# Antibody variants against a bacterial DUF167 domain-containing protein

Target sequence: MYLKVKVNPGARRESVERVGPDAFAVSVREKPRDNAANRRVCEVMAAALGVPVGRVRIVRGHHAHSKIIEVPDLS

Starting antibody Fv, with each chain numbered sequentially: VH: QVQLVQSGAEVKKPGASVKVSCKASGYTPTIPTVHWVRQAPGQGLEWMGWINTLLDATNYAQKVQGRVTMTADTSTSTAYMDLRSLRSDDTAVYYCARFGGPVDGSVWGQGTTVTVSS VL: DIVMTQTPLSLSVTPGQPASISCKSSQSLLGFNGYILLYWYLQKPGQPPQLLIYEASNRFSGVPDRFSGSGSGTDFTLKISRVEAEDVGIYYCMQSMILPYTFGQGTKVEIK

Modelled complex:
Amino acid sequence: MYLKVKVNPGARRESVERVGPDAFAVSVREKPRDNAANRRVCEVMAAALGVPVGRVRIVRGHHAHSKIIEVPDLS
Amino acid sequence: QVQLVQSGAEVKKPGASVKVSCKASGYTPTIPTVHWVRQAPGQGLEWMGWINTLLDATNYAQKVQGRVTMTADTSTSTAYMDLRSLRSDDTAVYYCARFGGPVDGSVWGQGTTVTVSS
Amino acid sequence: DIVMTQTPLSLSVTPGQPASISCKSSQSLLGFNGYILLYWYLQKPGQPPQLLIYEASNRFSGVPDRFSGSGSGTDFTLKISRVEAEDVGIYYCMQSMILPYTFGQGTKVEIK
Repeated sequence: MYLKVKVNPGARRESVERVGPDAFAVSVREKPRDNAANRRVCEVMAAALGVPVGRVRIVRGHHAHSKIIEVPDLS
Repeated sequence: QVQLVQSGAEVKKPGASVKVSCKASGYTPTIPTVHWVRQAPGQGLEWMGWINTLLDATNYAQKVQGRVTMTADTSTSTAYMDLRSLRSDDTAVYYCARFGGPVDGSVWGQGTTVTVSS
Repeated sequence: DIVMTQTPLSLSVTPGQPASISCKSSQSLLGFNGYILLYWYLQKPGQPPQLLIYEASNRFSGVPDRFSGSGSGTDFTLKISRVEAEDVGIYYCMQSMILPYTFGQGTKVEIK
């Protein structure tokens, strides 16, 4: 299934907040020009959702603050 | 670091129900996901199901489908597993766990022994 | 369901000698971005399982470097380069590729 994620890169603290039924706001410390920020977004979402990181990927918005992330179907 | 502390051992008769609690302590996060795994005496590990409070979702193993309810109280950081219509083959140690990605790691409760005997 | 098959089911090892445990999955455990959804746990006597290796080859924090994991696809190996007394217990592999998560049968490691 797909989730909408708004990313605040370069933040002082990491955070995850659900802002809608399929929408999340995520803060990561990693800078926006580094693939590390995208990897960290997947790790943070995987941990927050309690799903394996290998079942999480960015499918749209790799270079944007608004991303679409694929996660396992949990139903 | 999160610690998971479970409720104490229970002795039940066939047909009864048991409700095991699992409280997060030591680090005060909302626990969005708790897995339940059981181990019958001398046997391996059997996944029973999961609750995800971030997604408002549950998934139960087919073997216990219809007899189990997993819930959580986010205000107390406590998850619950309620197993109904108990049978002797439900005798096991019941663990709550958070299966980790590389950041959080895997955390397991200490286990709750449930004995079902006539 | 993904079937996880461990061999051997029991090992008796002289202290200081190596040990090797095989785990085979009925389906590929390769996830997105090259992640391998295979985990190794040790259950010491009277204790809950504890994580040793995540994602096939990564040692969890605090795990001694005598433990190593390898493999990909469906064939995985846990190696202990020198078995110590504290390594006694039952070793399980687990997959997190699809629900229900499934474990191998366990490999009991003893000191002779």

All structures and binding effects here are computed estimates that would need confirming by experiment.

## Heavy V103->D

What's the verdict on heavy V103->D? Neutral: predicted binding is about the same. Neither the valine nor the aspartate makes a lasting contact with the target from this spot in CDR-H3, so the added negative charge probably has little to attract or repel. The starting design remains the running best.

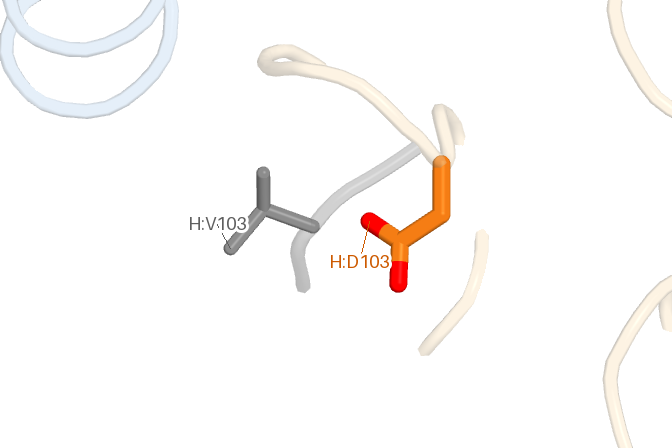
Heavy V103->D, with the old binder laid onto the new pose, the old side chain gray and the new one orange; target residues, blue in close-ups, are too distant to be drawn here. Only one of the repeated predictions is pictured each time, with dashes for its possible hydrogen bonds; the text goes by what most predictions agree on, which may be fewer bonds.

## Heavy P32->G

Can you tell me whether binding gets worse or better with heavy P32->G? Most likely neither, according to the prediction. The proline in CDR-H1 rests against target A48, a helix residue, and glycine gives up that contact while freeing the backbone. This small contact appears dispensable, but removing it gains nothing, and proline stays.

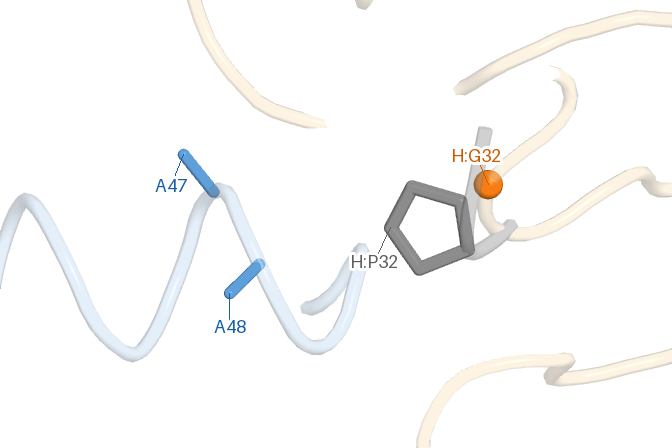
Heavy P32->G beside target A47 and A48.

## Light F32->T

Does light F32->T reduce the binder's affinity for the target? Yes, predicted affinity falls sharply. The phenylalanine in CDR-L1 lies across target G54, R55, V56, R57 and E70, and its backbone hydrogen bonds to the backbone of target G54. With threonine, the antibody cannot be placed reliably on the target. A short, branched side chain probably cannot cover the surface that the flat ring does, and the edit is dropped.

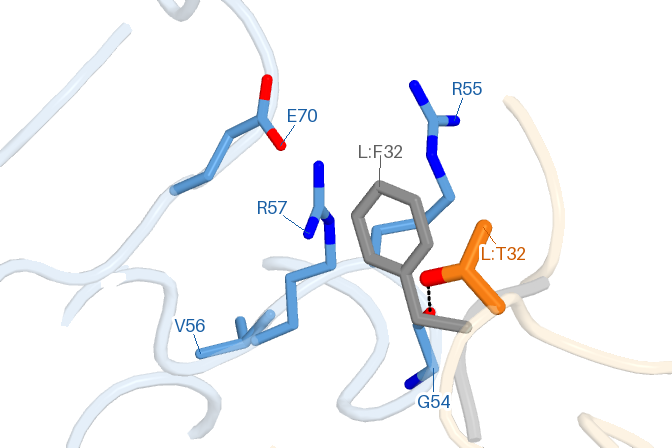
Light F32->T with target G54, R55, V56, R57 and E70.

## Light L37->W

What's the verdict on light L37->W? Unfavourable, with far weaker predicted binding. This CDR-L1 leucine nestles against P52, G54 and R55 in a target loop. The tryptophan variant has no dependable bound arrangement, so its contacts are unknown. Its double ring is plausibly too bulky for the space that leucine fills, and leucine is kept.

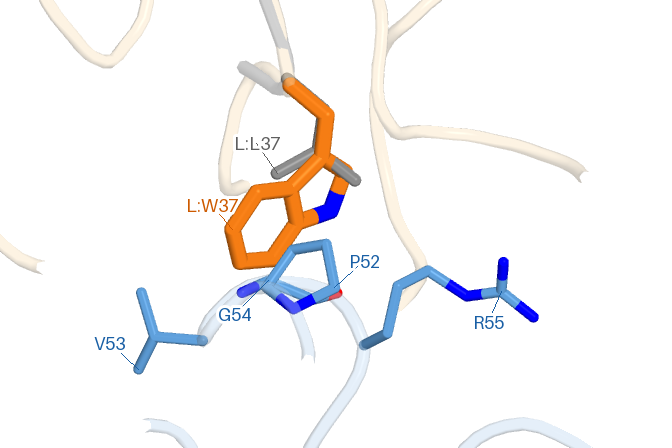
Light L37->W, laid onto the earlier design's pose, with target P52, V53, G54 and R55.

## Heavy T33->V

Does binding get worse or better with heavy T33->V? Neither, as modelled. The threonine in CDR-H1 touches target G50 and hydrogen bonds to its backbone. Valine has nearly the same shape but no hydroxyl, so it keeps the contact and loses the bond. That suggests the bond brings little net benefit, perhaps because water serves the same groups equally well. The running best is unchanged.

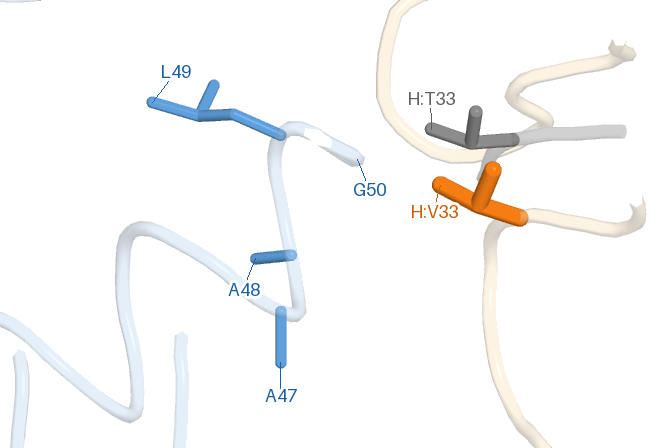
Heavy T33->V near target A47, A48, L49 and G50.

## Light G31->H

Does light G31->H reduce affinity? Yes, it is predicted to reduce it greatly. The glycine in CDR-L1 only grazes target G54, yet with histidine no convincing complex emerges. So slight a contact does not explain the loss. There may be no room for a side chain, or the loop may need glycine's unusual backbone angles to position neighbouring light F32. Glycine stays.

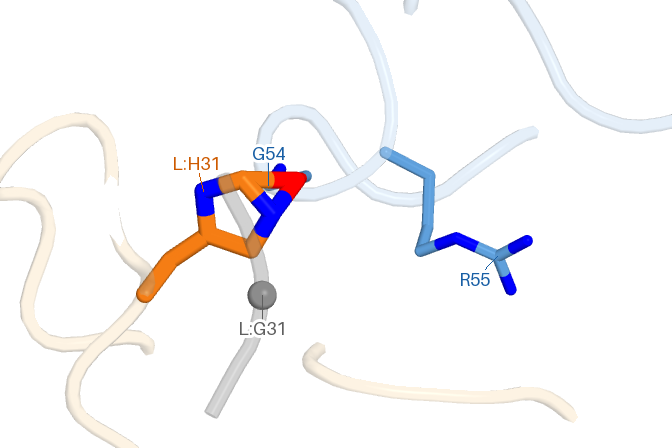
Light G31->H beside target G54 and R55.

## Light N33->D

What's the verdict on light N33->D? Neutral, with computed binding essentially unchanged. The asparagine in CDR-L1 brushes target V56 and R57, while aspartate holds no consistent contact. A negative charge near an arginine might offer a salt bridge, but none appears, possibly because the side chain is too short. The edit is not carried forward.

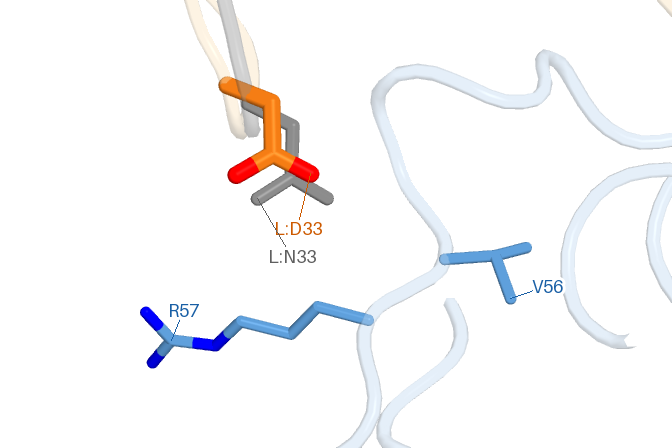
Light N33->D with target V56 and R57.

## Light I98->L

Can you tell me, please, whether light I98->L makes binding worse or better? Most likely neither, as the two designs are predicted to bind alike. Both isoleucine and leucine just skim target R55 from CDR-L3. Moving the branch point of a hydrophobic side chain seems to matter little at this fringe of the interface, and isoleucine remains.

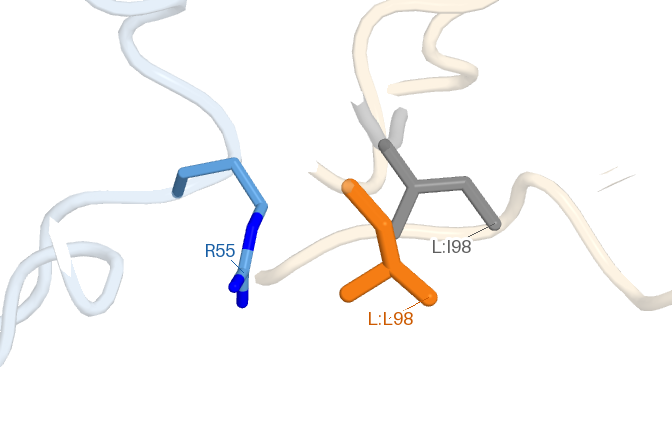
Light I98->L next to target R55.

## Light L37->Y

Does light L37->Y lower affinity for the target? Yes, modelled affinity is far lower. Leucine's fit against target P52, G54 and R55 gives way to a complex whose arrangement is uncertain. Tyrosine, like tryptophan, is a large, rigid aromatic, which supports the idea that space against this loop is tight. The running best keeps leucine.

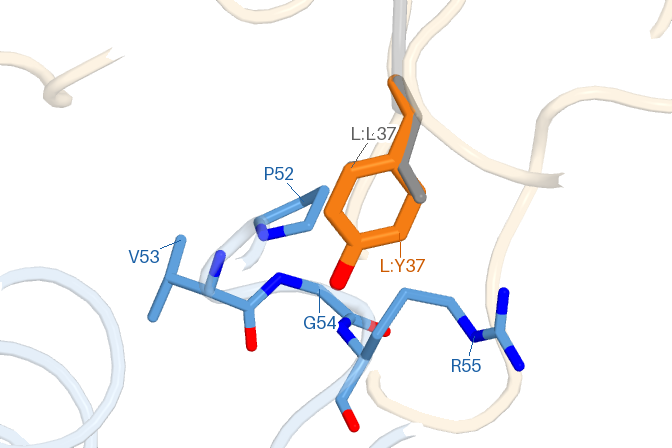
Light L37->Y, laid onto the earlier design's pose, with target P52, V53, G54 and R55.

## Heavy P102->W

What's the verdict on heavy P102->W? Neutral: expected binding stays much as it is. The proline in CDR-H3 has no regular partner on the target, whereas tryptophan reaches the target's helix residues E43 and A47 and its loop residue V53. The contacts alone do not explain why this fails to help. Losing proline's rigidity or shielding a charged glutamate from water might offset the gain. The edit is not kept.

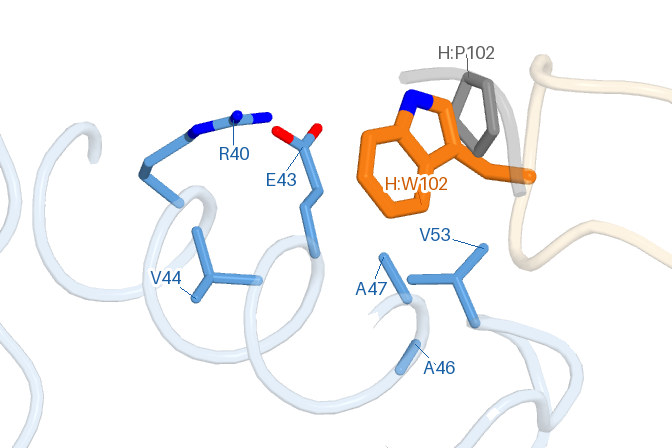
Heavy P102->W among target R40, E43, V44, A46, A47 and V53.

## Heavy T58->S

Is binding worse or better with heavy T58->S? Neither, by the computed estimate. The threonine in CDR-H2 makes glancing contact with target L74, and serine, smaller by a methyl group, loses it. Such a marginal contact probably contributes little. The starting design is still the running best.

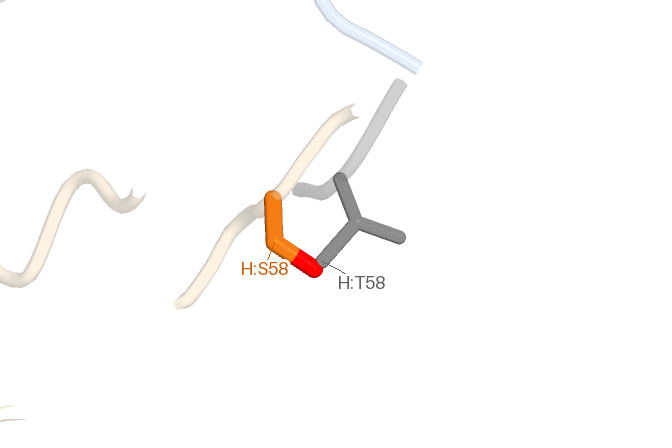
Heavy T58->S, with no target residue near enough to be drawn.

## Heavy T33->A

Does heavy T33->A reduce the binder's affinity? No, it raises the predicted affinity. Alanine still sits against target G50, although it cannot form threonine's hydrogen bond to that backbone. Valine also loses the bond and is neutral, so the likely benefit is smaller size: a lone methyl group may let CDR-H1 settle more comfortably against the target loop. This variant becomes the running best.

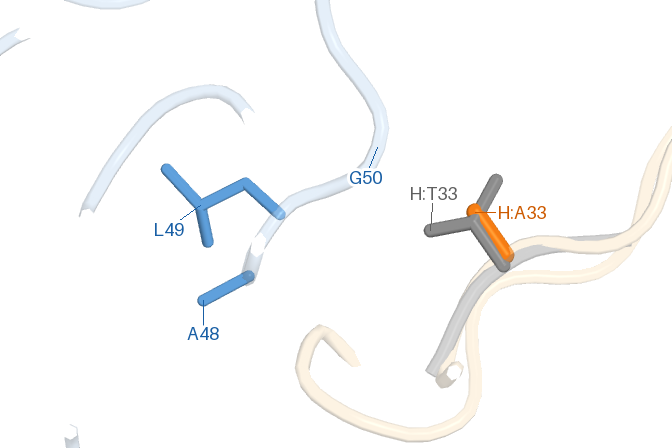
Heavy T33->A near target A48, L49 and G50.

## Light F32->N

What's the verdict on light F32->N? Unfavourable: modelled binding is much weaker than the running best's. Phenylalanine covers target G54 through R57 and E70, with a backbone hydrogen bond to G54, while the asparagine variant finds no trustworthy position on the target. As with threonine, a small polar group seems a poor substitute for a broad aromatic face. The edit is discarded.

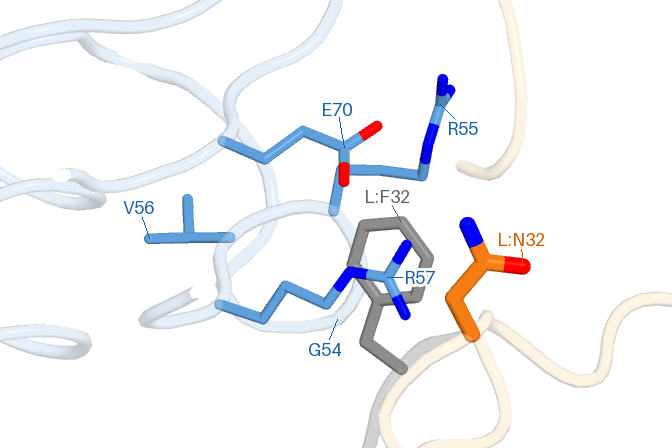
Light F32->N, laid onto the earlier design's pose, with target G54, R55, V56, R57 and E70.

## Light G31->N

Can you tell me whether binding gets worse or better with light G31->N? Far worse, the prediction says. Glycine only just meets target G54, and with asparagine the binding arrangement becomes unclear. Asparagine can often adopt backbone angles typical of glycine, so this result, together with histidine's, may point to crowding, though the contacts cannot settle the cause. Glycine is retained.

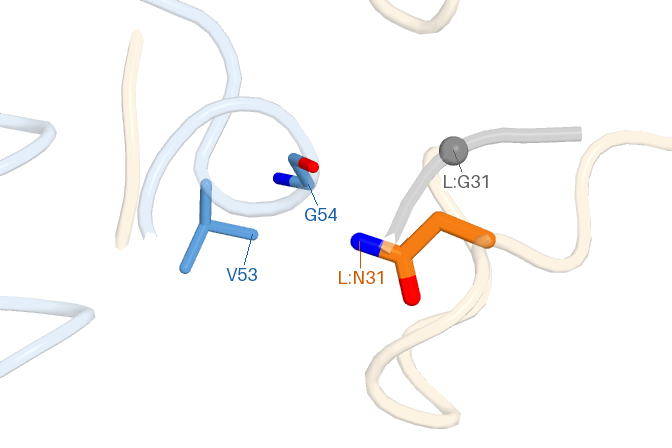
Light G31->N beside target V53 and G54.

## Light N33->Y

Does light N33->Y reduce affinity for the target? No, computed affinity rises. Where asparagine only brushes target V56 and R57, tyrosine lies against R57 and hydrogen bonds to the backbone of target I58, both in a strand. An aromatic ring suits arginine's flat, charged tip and long stem, and tyrosine probably spans a gap that asparagine and aspartate cannot. The edit joins heavy T33->A in the running best.

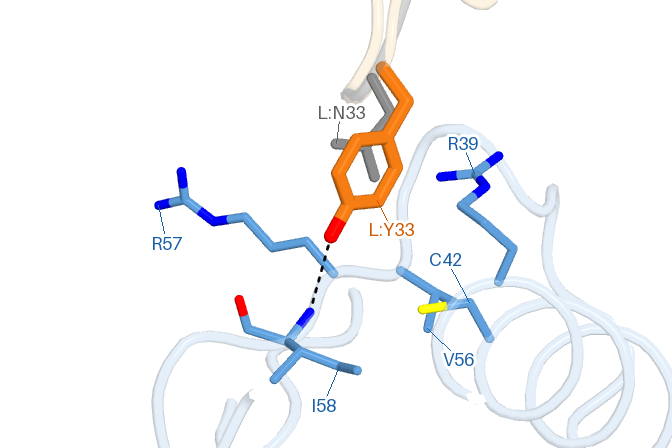
Light N33->Y with target R39, C42, V56, R57 and I58.

## Heavy L55->F

What's the verdict on heavy L55->F? Favourable: predicted binding improves. In the running best, this CDR-H2 leucine contacts target F24, L49 and L74. Phenylalanine keeps L49 and L74, gives up F24, and reaches the target's strand residues M1 and L3. These side chains form a hydrophobic patch, which the larger ring appears to cover more fully. The edit is added to the running best.

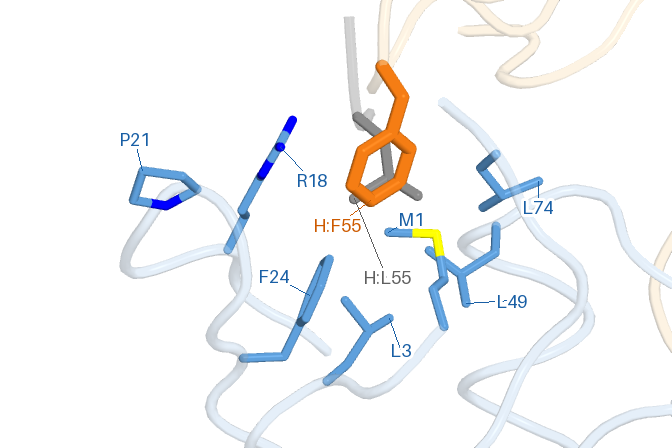
Heavy L55->F among target M1, L3, R18, P21, F24, L49 and L74.

## Light F32->Q

Does binding get worse or better with light F32->Q? Much worse, as predicted. Glutamine preserves the backbone hydrogen bond to target G54 and still touches G54 and R57, but loses phenylalanine's contacts with target R55 and V56. Elsewhere, light Y33 no longer rests on target R57 and heavy P32 parts from target L49, while light S96 and light Y101 gain contact with target P52. The backbone bond is apparently insufficient without the ring, which may also steady the surrounding interface. Phenylalanine stays.

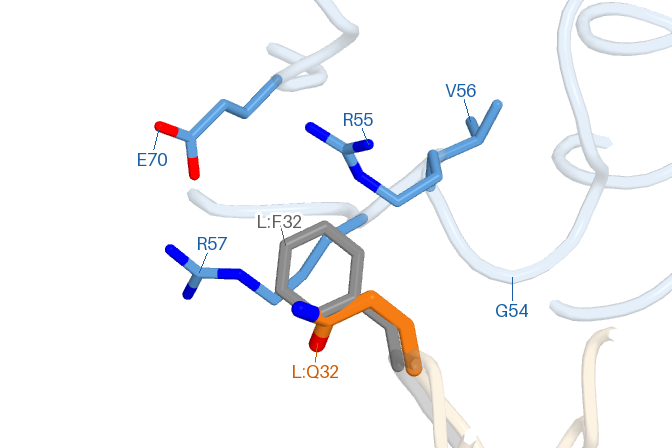
Light F32->Q with target G54, R55, V56, R57 and E70.

## Heavy T33->A, light N33->Y and heavy L55->F together

The best design overall carries these three edits and is predicted to bind far better than the start, with a confidently modelled interface.

Its sequence: VH: QVQLVQSGAEVKKPGASVKVSCKASGYTPTIPAVHWVRQAPGQGLEWMGWINTLFDATNYAQKVQGRVTMTADTSTSTAYMDLRSLRSDDTAVYYCARFGGPVDGSVWGQGTTVTVSS VL: DIVMTQTPLSLSVTPGQPASISCKSSQSLLGFYGYILLYWYLQKPGQPPQLLIYEASNRFSGVPDRFSGSGSGTDFTLKISRVEAEDVGIYYCMQSMILPYTFGQGTKVEIK

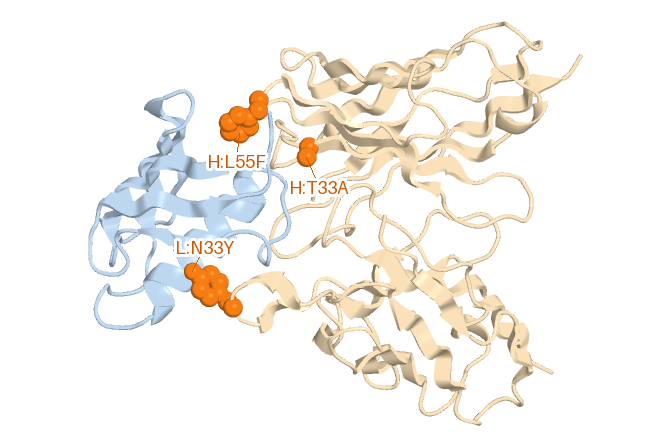
The whole final complex, with the target pale blue, the binder pale orange and the side chains from heavy T33->A, light N33->Y and heavy L55->F as orange spheres.

What does this target want from a binder? The predictions favour a close fit between CDR-L1 and the target stretch from P52 to I58. That means phenylalanine at light 32 to cover target G54 through R57, tyrosine at light 33 to reach R57 and the I58 backbone, glycine at light 31, and the moderate bulk of leucine at light 37. Light Y35 adds contacts with target E43, V53 and G54, and light M97 with target R55, though no variant tests either.

On the heavy chain, the predictions favour a small alanine at 33 against target G50, and phenylalanine at 55 on the hydrophobic patch of target M1, L3, L49 and L74. Around them, and also untested, heavy W50 and A57 meet target L74, heavy N52 hydrogen bonds to the backbone of target L49, and the backbone of heavy L54 bonds to target R18.

The edits to avoid, all with large predicted losses, are polar replacements for the ring at light 32, large aromatics at light 37, and added side chains such as histidine or asparagine at light 31. The edits tried at heavy 32, 58, 102 and 103 and at light 98 make little predicted difference, even where new contacts form. What appears to count most is matching each side chain's size and shape to the target surface it faces.